A proline in one of the target's loops sits at the center of this site, with a leucine and a tyrosine beside it and arginines nearby. The target is a bacterial polymorphic toxin type 50 domain-containing protein, and the binder is a nanobody.

Target sequence: STTVHEGRQGKHIPGHNNYLPGRSIFNGTVKDAQALIDKFTGKGRKISDDKERVDFGKVIGKFHDRDTGKYYDTTVGIIHYSKDGTHIVPQKPNNWEDIK

Starting nanobody: QVQLVESGGGVVQTGDSLMLSCTVSGHIRGKNVMGWFRQTPRKQREFVAAIMVKSDTTIYGNSVKGRFTVSRDNAKNMVYLRMNSLKPEDTAVYFCAVEGLVETSGGGLVDKYYWGQGTQVTVSS

Backbone model:
Amino acid sequence: STTVHEGRQGKHIPGHNNYLPGRSIFNGTVKDAQALIDKFTGKGRKISDDKERVDFGKVIGKFHDRDTGKYYDTTVGIIHYSKDGTHIVPQKPNNWEDIK
Amino acid sequence: QVQLVESGGGVVQTGDSLMLSCTVSGHIRGKNVMGWFRQTPRKQREFVAAIMVKSDTTIYGNSVKGRFTVSRDNAKNMVYLRMNSLKPEDTAVYFCAVEGLVETSGGGLVDKYYWGQGTQVTVSS
Repeated sequence: STTVHEGRQGKHIPGHNNYLPGRSIFNGTVKDAQALIDKFTGKGRKISDDKERVDFGKVIGKFHDRDTGKYYDTTVGIIHYSKDGTHIVPQKPNNWEDIK
Repeated sequence: QVQLVESGGGVVQTGDSLMLSCTVSGHIRGKNVMGWFRQTPRKQREFVAAIMVKSDTTIYGNSVKGRFTVSRDNAKNMVYLRMNSLKPEDTAVYFCAVEGLVETSGGGLVDKYYWGQGTQVTVSS
């Protein structure tokens, strides 16, 4: 299923009831995440059976680096697939080694 | 043993300011986040504010941005929430929270949130 799992996506959205700080931040709502998944599913690089790395071509959120505690804008995310739905986790930007 | 103890709650009037404190005792491995959540009887626990331990970057929930300030004192192992321009909607039990690492039975490390018992804030109209 490519339907977004609201609870899992919500852990990355500061305005959502499920939000937990210390995770990468997705910019927007669960509906925005659904639109991105609808547009980009299958167009990225498959990392594993249930994970796909996608460059969405625009800033979709902030990557949280636990080592430094800093947030970095990113166009890149991992689409997580499961039987219960999908969600996007913002990931290290493509030029990570240059900007960290 | 880890304990989080909140203080500073009470009854105040609309427009007042209040400062909450949280004392963290015990050792928390790899502290990542210190922050505040709140809960009313009719709603799920809501994120309020957090500070990233390593960078002092702060994050606020939409309903409190611009009115509340989170800060910490690393030497005293404390986190604070300054609440300005309080509204009746801010009435809740406020919980201190800290995220760190704990060792699993297999020897690995996983994230864990530690929670306080809460302190009541009541804002009268």

Residues are numbered sequentially along each chain, with no antibody numbering scheme. All structures and binding effects here are computed rather than measured, and may be mistaken.

The proline is the target's Pro21, and the nanobody starts with Val33, Phe37, Phe47 and Ala50 against it. Of the nanobody's binding loops, CDR2 lies along the target's stretch from His64 to Tyr71, while CDR1 and CDR3 meet at its Arg66. Each variant is built on and compared with the template, the best design so far, and its swaps are kept only if it is predicted to do better.

## Variant 1: S55G + Y113G

The binder's Ser55, in CDR2, rests on the target's Gly69 and hydrogen-bonds to its backbone. Tyr113, in CDR3, lies against the target's Leu20 and hydrogen-bonds to the backbone of Pro21. Probably, S55G + Y113G leaves the binder holding the target far less tightly. No reliable pose emerges. Glycine has no side chain, so two separate footholds may have gone at once.

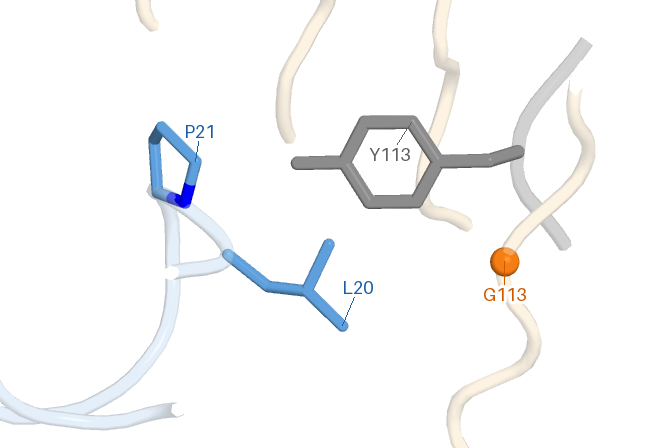
Y113G beside the target's Leu20 and Pro21, with the old side chain in gray, the new residue in orange and the target in blue. Each close-up shows one of several predicted models, with close polar atoms joined by dashes; a bond that most other predictions lack is treated as absent in the text.

## Variant 2: S55G + T57S

Ser55, the partner of the target's Gly69, is swapped along with CDR2 neighbor Thr57, which leans on the target's Tyr71. This variant behaves, in the model, as a compromised binder. Neither new residue keeps a stable contact, and the binder's Met52 leaves the target's His64 and Tyr71. Trimming both side chains seems to loosen CDR2 more broadly.

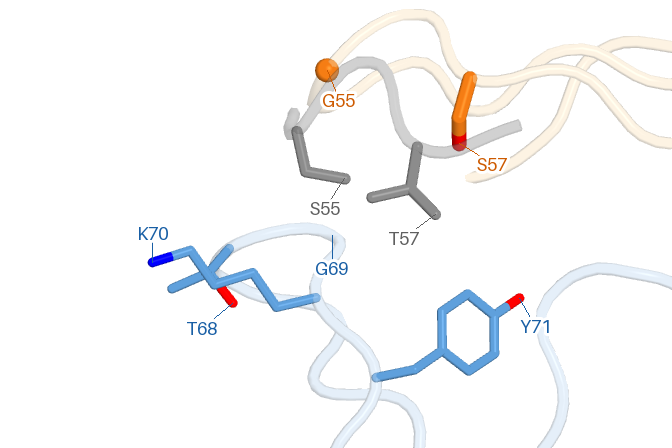
S55G + T57S near the target's Thr68, Gly69, Lys70 and Tyr71.

## Variant 3: N32Q + S55R

Asn32, in CDR1, sits against the target's Arg66, and Ser55 bonds to its Gly69. What is modeled here is N32Q + S55R, and it appears to impair binding severely. The complex cannot be placed with confidence. A long, charged arginine may not fit where serine lay against the backbone, but the glutamine could also be responsible.

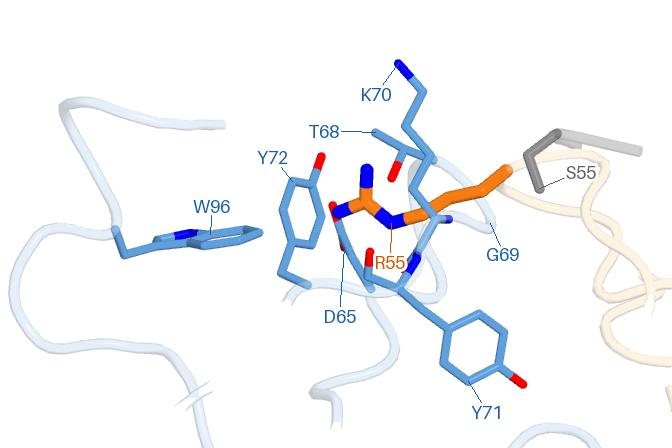
S55R laid onto the template's pose, near target residues including Thr68, Gly69, Lys70 and Tyr71.

## Variant 4: E99Y + D111E

In CDR3, Glu99 forms salt bridges with the target's Arg23 and Arg66, and Asp111 pairs with Arg66. In the E99Y + D111E variant, predicted recognition of the target is poorer. The pose is too uncertain to read. One swap removes a negative charge and the other extends its reach, and either could upset the pairing with the arginines.

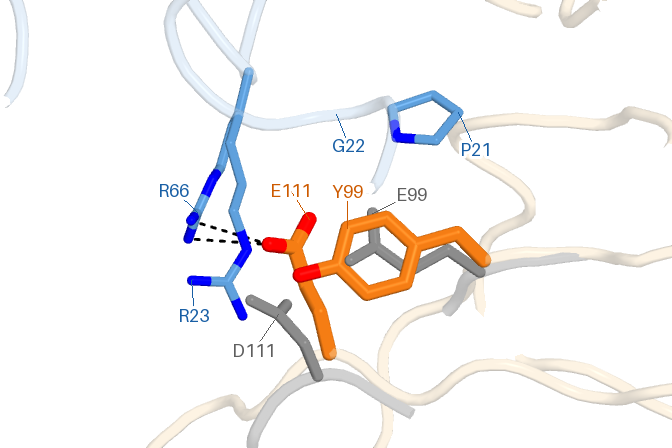
E99Y + D111E with the target's Pro21, Gly22, Arg23 and Arg66.

## Variant 5: S55G

Here Ser55, hydrogen-bonded to the target's Gly69, is swapped alone. What S55G produces is weaker predicted binding. The glycine only grazes the target's Thr68. The binder's Met52 and Ile59 come off the target's Tyr71, and its Gly30 loses a backbone hydrogen bond to Arg66. The serine hydroxyl therefore seems to hold more than its own corner in place.

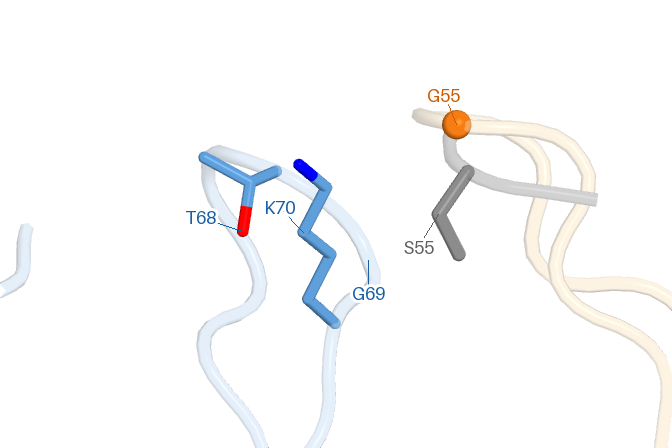
S55G beside the target's Thr68, Gly69 and Lys70.

## Variant 6: Y113F

Tyr113 meets the target's Leu20 with its ring and the Pro21 backbone with its hydroxyl, which this swap removes. Against the target, Y113F is expected to make for a better binder. Phe113 stays on Leu20, suggesting that the ring matters more than the hydrogen bond. The binder's Met52 and Asn62 gain contact with the target's Gly22 and Gly15 respectively, while Glu99 loses its bridge to Arg66. These shifts do not clearly explain the gain. Y113F enters the template.

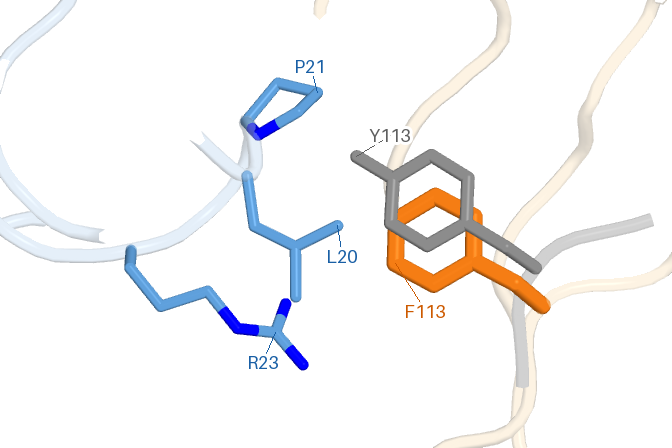
Y113F with the target's Leu20, Pro21 and Arg23.

## Variant 7: N32G + L101F

Asn32 in CDR1 and Leu101 in CDR3 both press against the target's Arg66. Probably, N32G + L101F leaves the binder attached less tightly. Gly32 makes no lasting contact and Phe101 merely brushes Arg66. The binder's Glu99 regains its bridge to that arginine, and Phe113 moves from the target's Leu20 to Pro21. Poorer packing around Arg66 may outweigh the recovered charge pair.

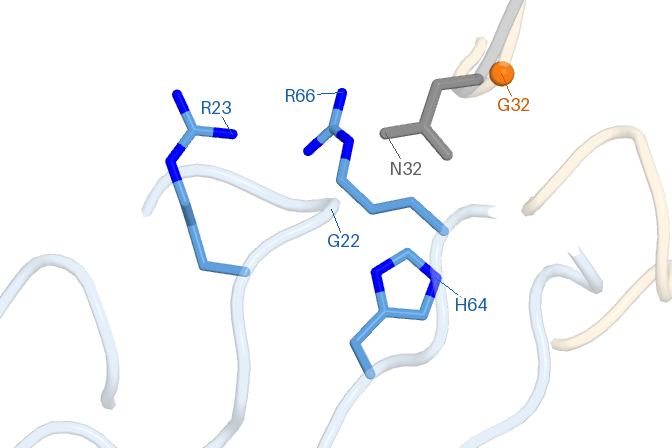
N32G near the target's Gly22, Arg23, His64 and Arg66.

## Variant 8: I59R

Ile59, in CDR2, touches the target's Tyr19 and Tyr71 in this template. Variant I59R is predicted to behave as a badly compromised binder. No dependable pose is found. A compact, nonpolar side chain suits these aromatic rings, and arginine likely brings too much length and a charge that is costly to bury.

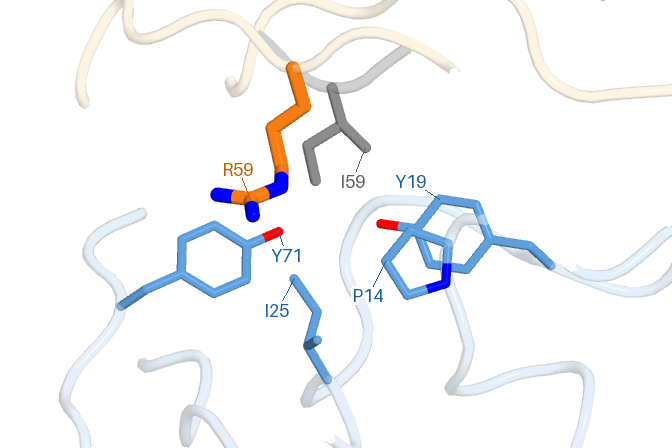
I59R among the target's Pro14, Tyr19, Ile25 and Tyr71.

## Variant 9: K54A + L101V

Lys54, in CDR2, hydrogen-bonds to the backbone of the target's Asp67 and lies on Thr68, while Leu101 contacts its Arg66. Modeled together, K54A + L101V appear to impair binding greatly. Ala54 still touches Thr68 but has no hydrogen bond, and Val101 no longer holds Arg66. Both side chains may be too short, though their shares of the loss cannot be separated.

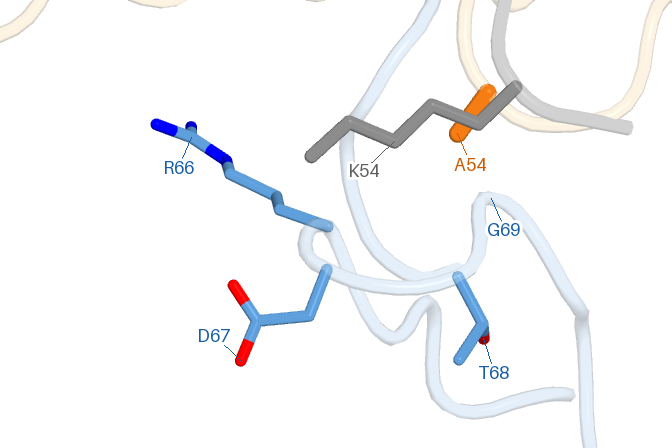
K54A beside the target's Arg66, Asp67, Thr68 and Gly69.

## Variant 10: F113M

The template's Phe113 rests on the target's Leu20. In the F113M variant, computed recognition of the target is much poorer. Met113 finds no steady partner, and a new contact between the binder's Lys54 and the target's Asp67 does not compensate. Hydrophobicity alone seems insufficient here: a flexible methionine lacks the flat face that a ring offers the leucine.

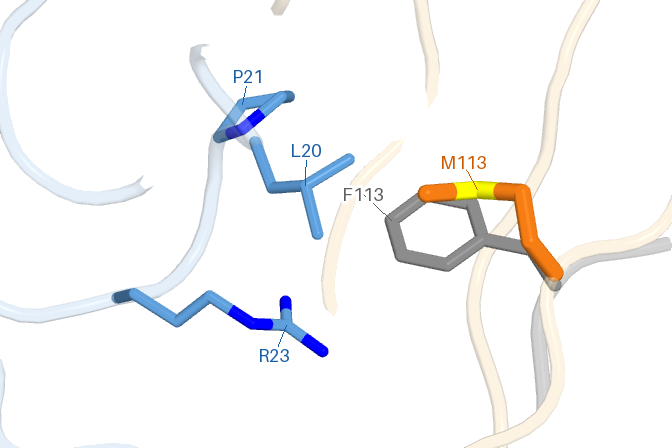
F113M with the target's Leu20, Pro21 and Arg23.

## Variant 11: K31L + M52I

Lys31, in CDR1, has no regular contact with the target, while Met52 touches its Gly22, His64 and Tyr71. What K31L + M52I produces is tighter predicted binding. Leu31 also stays clear of the target, and Ile52 settles on Gly69 and Tyr71. The binder's Lys54 bonds to the Arg66 backbone and Phe113 reaches Pro21, although Asn32 and Leu101 leave Arg66. A stiffer, branched residue may seat CDR2 better, but an indirect effect of Leu31 is also possible. Both swaps join the template.

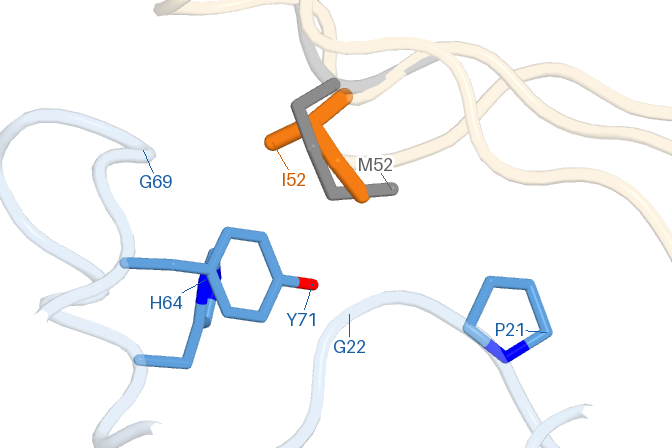
M52I among the target's Pro21, Gly22, His64, Gly69 and Tyr71.

## Variant 12: T57L + F113Y

Thr57 leans on the target's Tyr71, and Phe113 now covers its Leu20 and Pro21. Against the target, T57L + F113Y makes for a better binder in the model. Leu57 keeps the Tyr71 contact, which the binder's Ile52 gives up, and Tyr113 restores the hydrogen bond to the Pro21 backbone. In CDR1, Gly30 and Asn32 return to the target's Arg66, and Asn32 also bonds to the Gly22 backbone.

Leucine plausibly offers Tyr71 more nonpolar surface. Still, neither swap is isolated, and phenylalanine beat tyrosine in an earlier template, so the hydroxyl cannot simply take the credit. Both are carried forward.

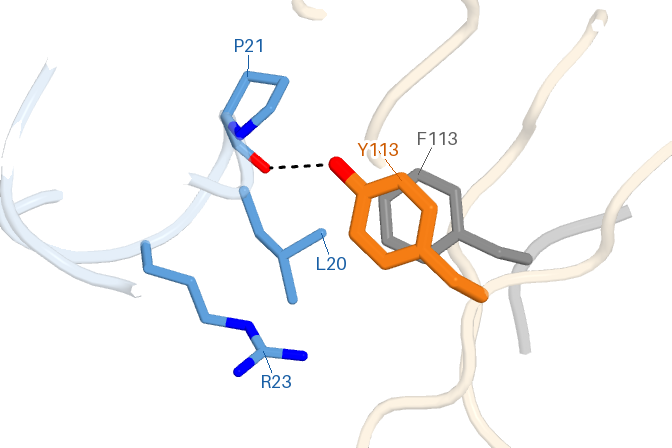
F113Y with the target's Leu20, Pro21 and Arg23.

## Variant 13: I52L + Y113R

Ile52 sits on the target's Gly69, and Tyr113 engages its Leu20 and Pro21. Probably, I52L + Y113R leaves the binder gripping far less tightly. The pose shifts, with Leu52 landing on Pro21 and the binder's Val33 and Phe37 coming off it. Arg113 still touches Leu20 and bonds to the backbone of the target's Asn18, but lies close to its Arg23. Repulsion between these positive charges may contribute, as may the altered shape at position 52.

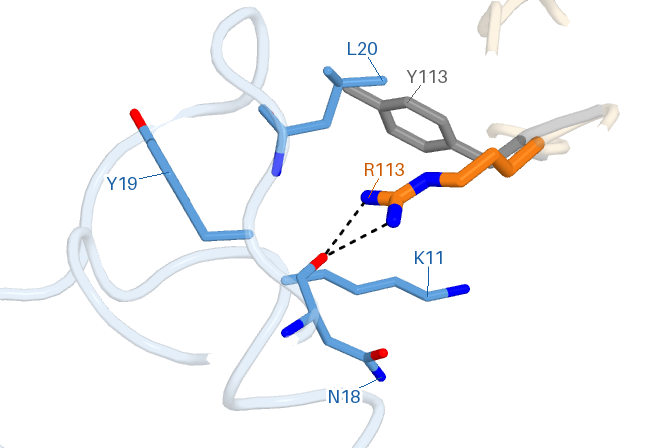
Y113R, with the old binder laid onto the new pose, near the target's Lys11, Asn18, Tyr19 and Leu20.

## Variant 14: S55V

Ser55 still packs against the target's Gly69 and bonds to its backbone. Variant S55V behaves as a compromised binder in the prediction. Val55 touches Gly69 and Lys70 but has no hydroxyl to offer. The binder's Asn32 trades its bond to the target's Gly22 for one to His64, and framework residues Glu46 and Phe47 reach the target's Asn17. Taken with the glycine result, this suggests that packing cannot replace the serine's hydrogen bond.

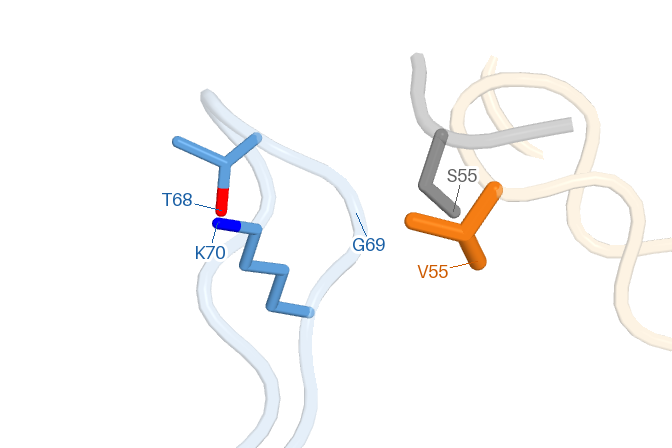
S55V beside the target's Thr68, Gly69 and Lys70.

## Variant 15: V33P + Y113W

Val33, in CDR1, lies on the target's Pro21, and Tyr113 contacts both Pro21 and Leu20. What is modeled this time is V33P + Y113W, and it appears to impair binding sharply. Pro33 stays on Pro21, and Trp113 covers Leu20 and Pro21 without the hydrogen bond. However, the binder's Gly30 and Asn32 lose their hold on the target's Arg66 and Gly22. Proline may distort CDR1, or the larger ring may nudge the whole binder.

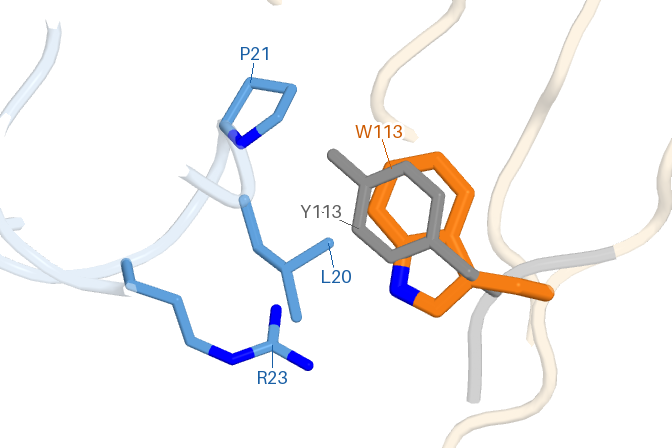
Y113W with the target's Leu20, Pro21 and Arg23.

## Variant 16: G30K

Gly30, in CDR1, hydrogen-bonds through its backbone to the target's Arg66. In the G30K variant, recognition is predicted to be far poorer. Lys30 has no stable contact, the binder's Asn32 leaves the target's Gly22 and Arg66, and Phe37 leaves Leu20. Glycine may permit a backbone shape that lysine resists, and a positive charge is an unlikely partner for arginine.

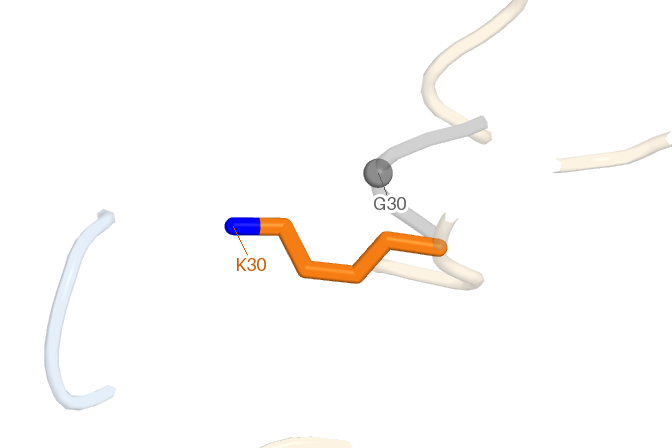
G30K, with the old binder laid onto the new pose and no target residue close enough to be drawn.

## Variant 17: G100R

Gly100, in CDR3, only just reaches the target's Arg66. What G100R produces is much weaker computed binding. Arg100 finds no steady partner. The binder's Lys54 gains a bond to the Arg66 backbone, but Gly30 and Asn32 lose their target contacts. Added bulk and like charge near Arg66 probably disturb the place where CDR1 and CDR3 meet.

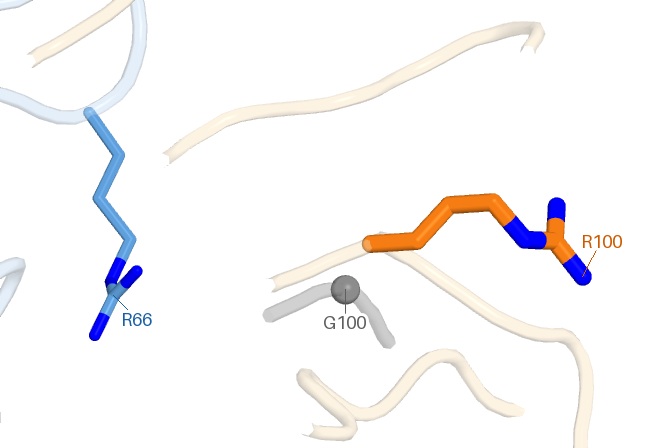
G100R near the target's Arg66.

## Variant 18: N32Q + L101E

Asn32 bonds to the backbone of the target's Gly22, and both it and Leu101 lie against Arg66. Against the target, N32Q + L101E is expected to make for a far worse binder. Gln32 keeps Arg66 but loses Gly22, and Glu101 forms no lasting salt bridge. The binder's Gly30 also lets go of Arg66, and Asp111 loses a bridge to the target's Arg23. An opposite charge seems to help only when well placed, though the longer amide may share the blame.

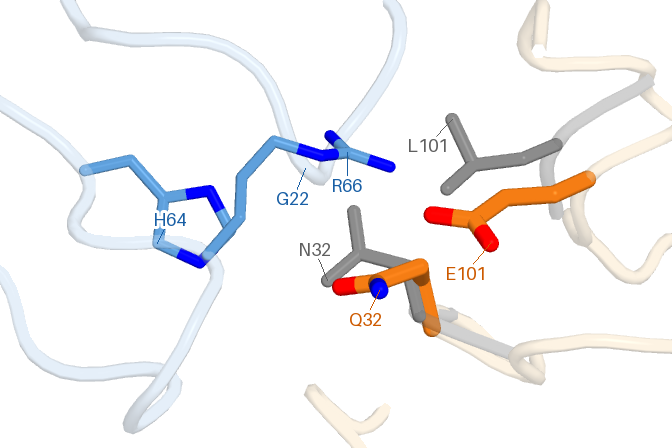
N32Q + L101E with the target's Gly22, His64 and Arg66.

## What the target wants

The best design is variant 12, which differs from the start by K31L + M52I + T57L. It is predicted to bind far better than the starting nanobody, with a confidently modeled interface.

Final nanobody: QVQLVESGGGVVQTGDSLMLSCTVSGHIRGLNVMGWFRQTPRKQREFVAAIIVKSDLTIYGNSVKGRFTVSRDNAKNMVYLRMNSLKPEDTAVYFCAVEGLVETSGGGLVDKYYWGQGTQVTVSS

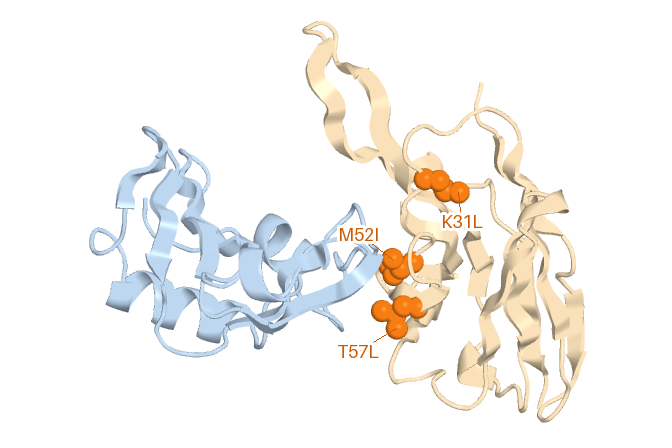
The final complex, with the target in pale blue, the binder in pale orange and the side chains that differ from the start as orange spheres.

The predictions favor a nonpolar cradle for the target's Leu20 and Pro21, supplied by the binder's Val33, Phe37, Phe47, Ala50 and Trp115, although none was tested alone. Position 113 completes it and does best with phenylalanine or tyrosine. Methionine fares poorly there, as do the paired swaps containing glycine, arginine or tryptophan.

Along the target's Gly69 and Tyr71, the models favor serine at binder position 55 for its hydrogen bond, surrounded by branched nonpolar residues: Ile52, Leu57 and Ile59. The evidence for Ile52 and Leu57, like that for keeping Lys54, comes only from paired swaps.

Around the target's Arg23 and Arg66, the favored arrangement has acids at binder positions 99 and 111, Asn32 and Leu101 for packing, and glycines at 30 and 100. The predictions argue against removing the hydroxyl at 55, losing the ring at 113, or putting long, positively charged side chains at 30, 59 or 100.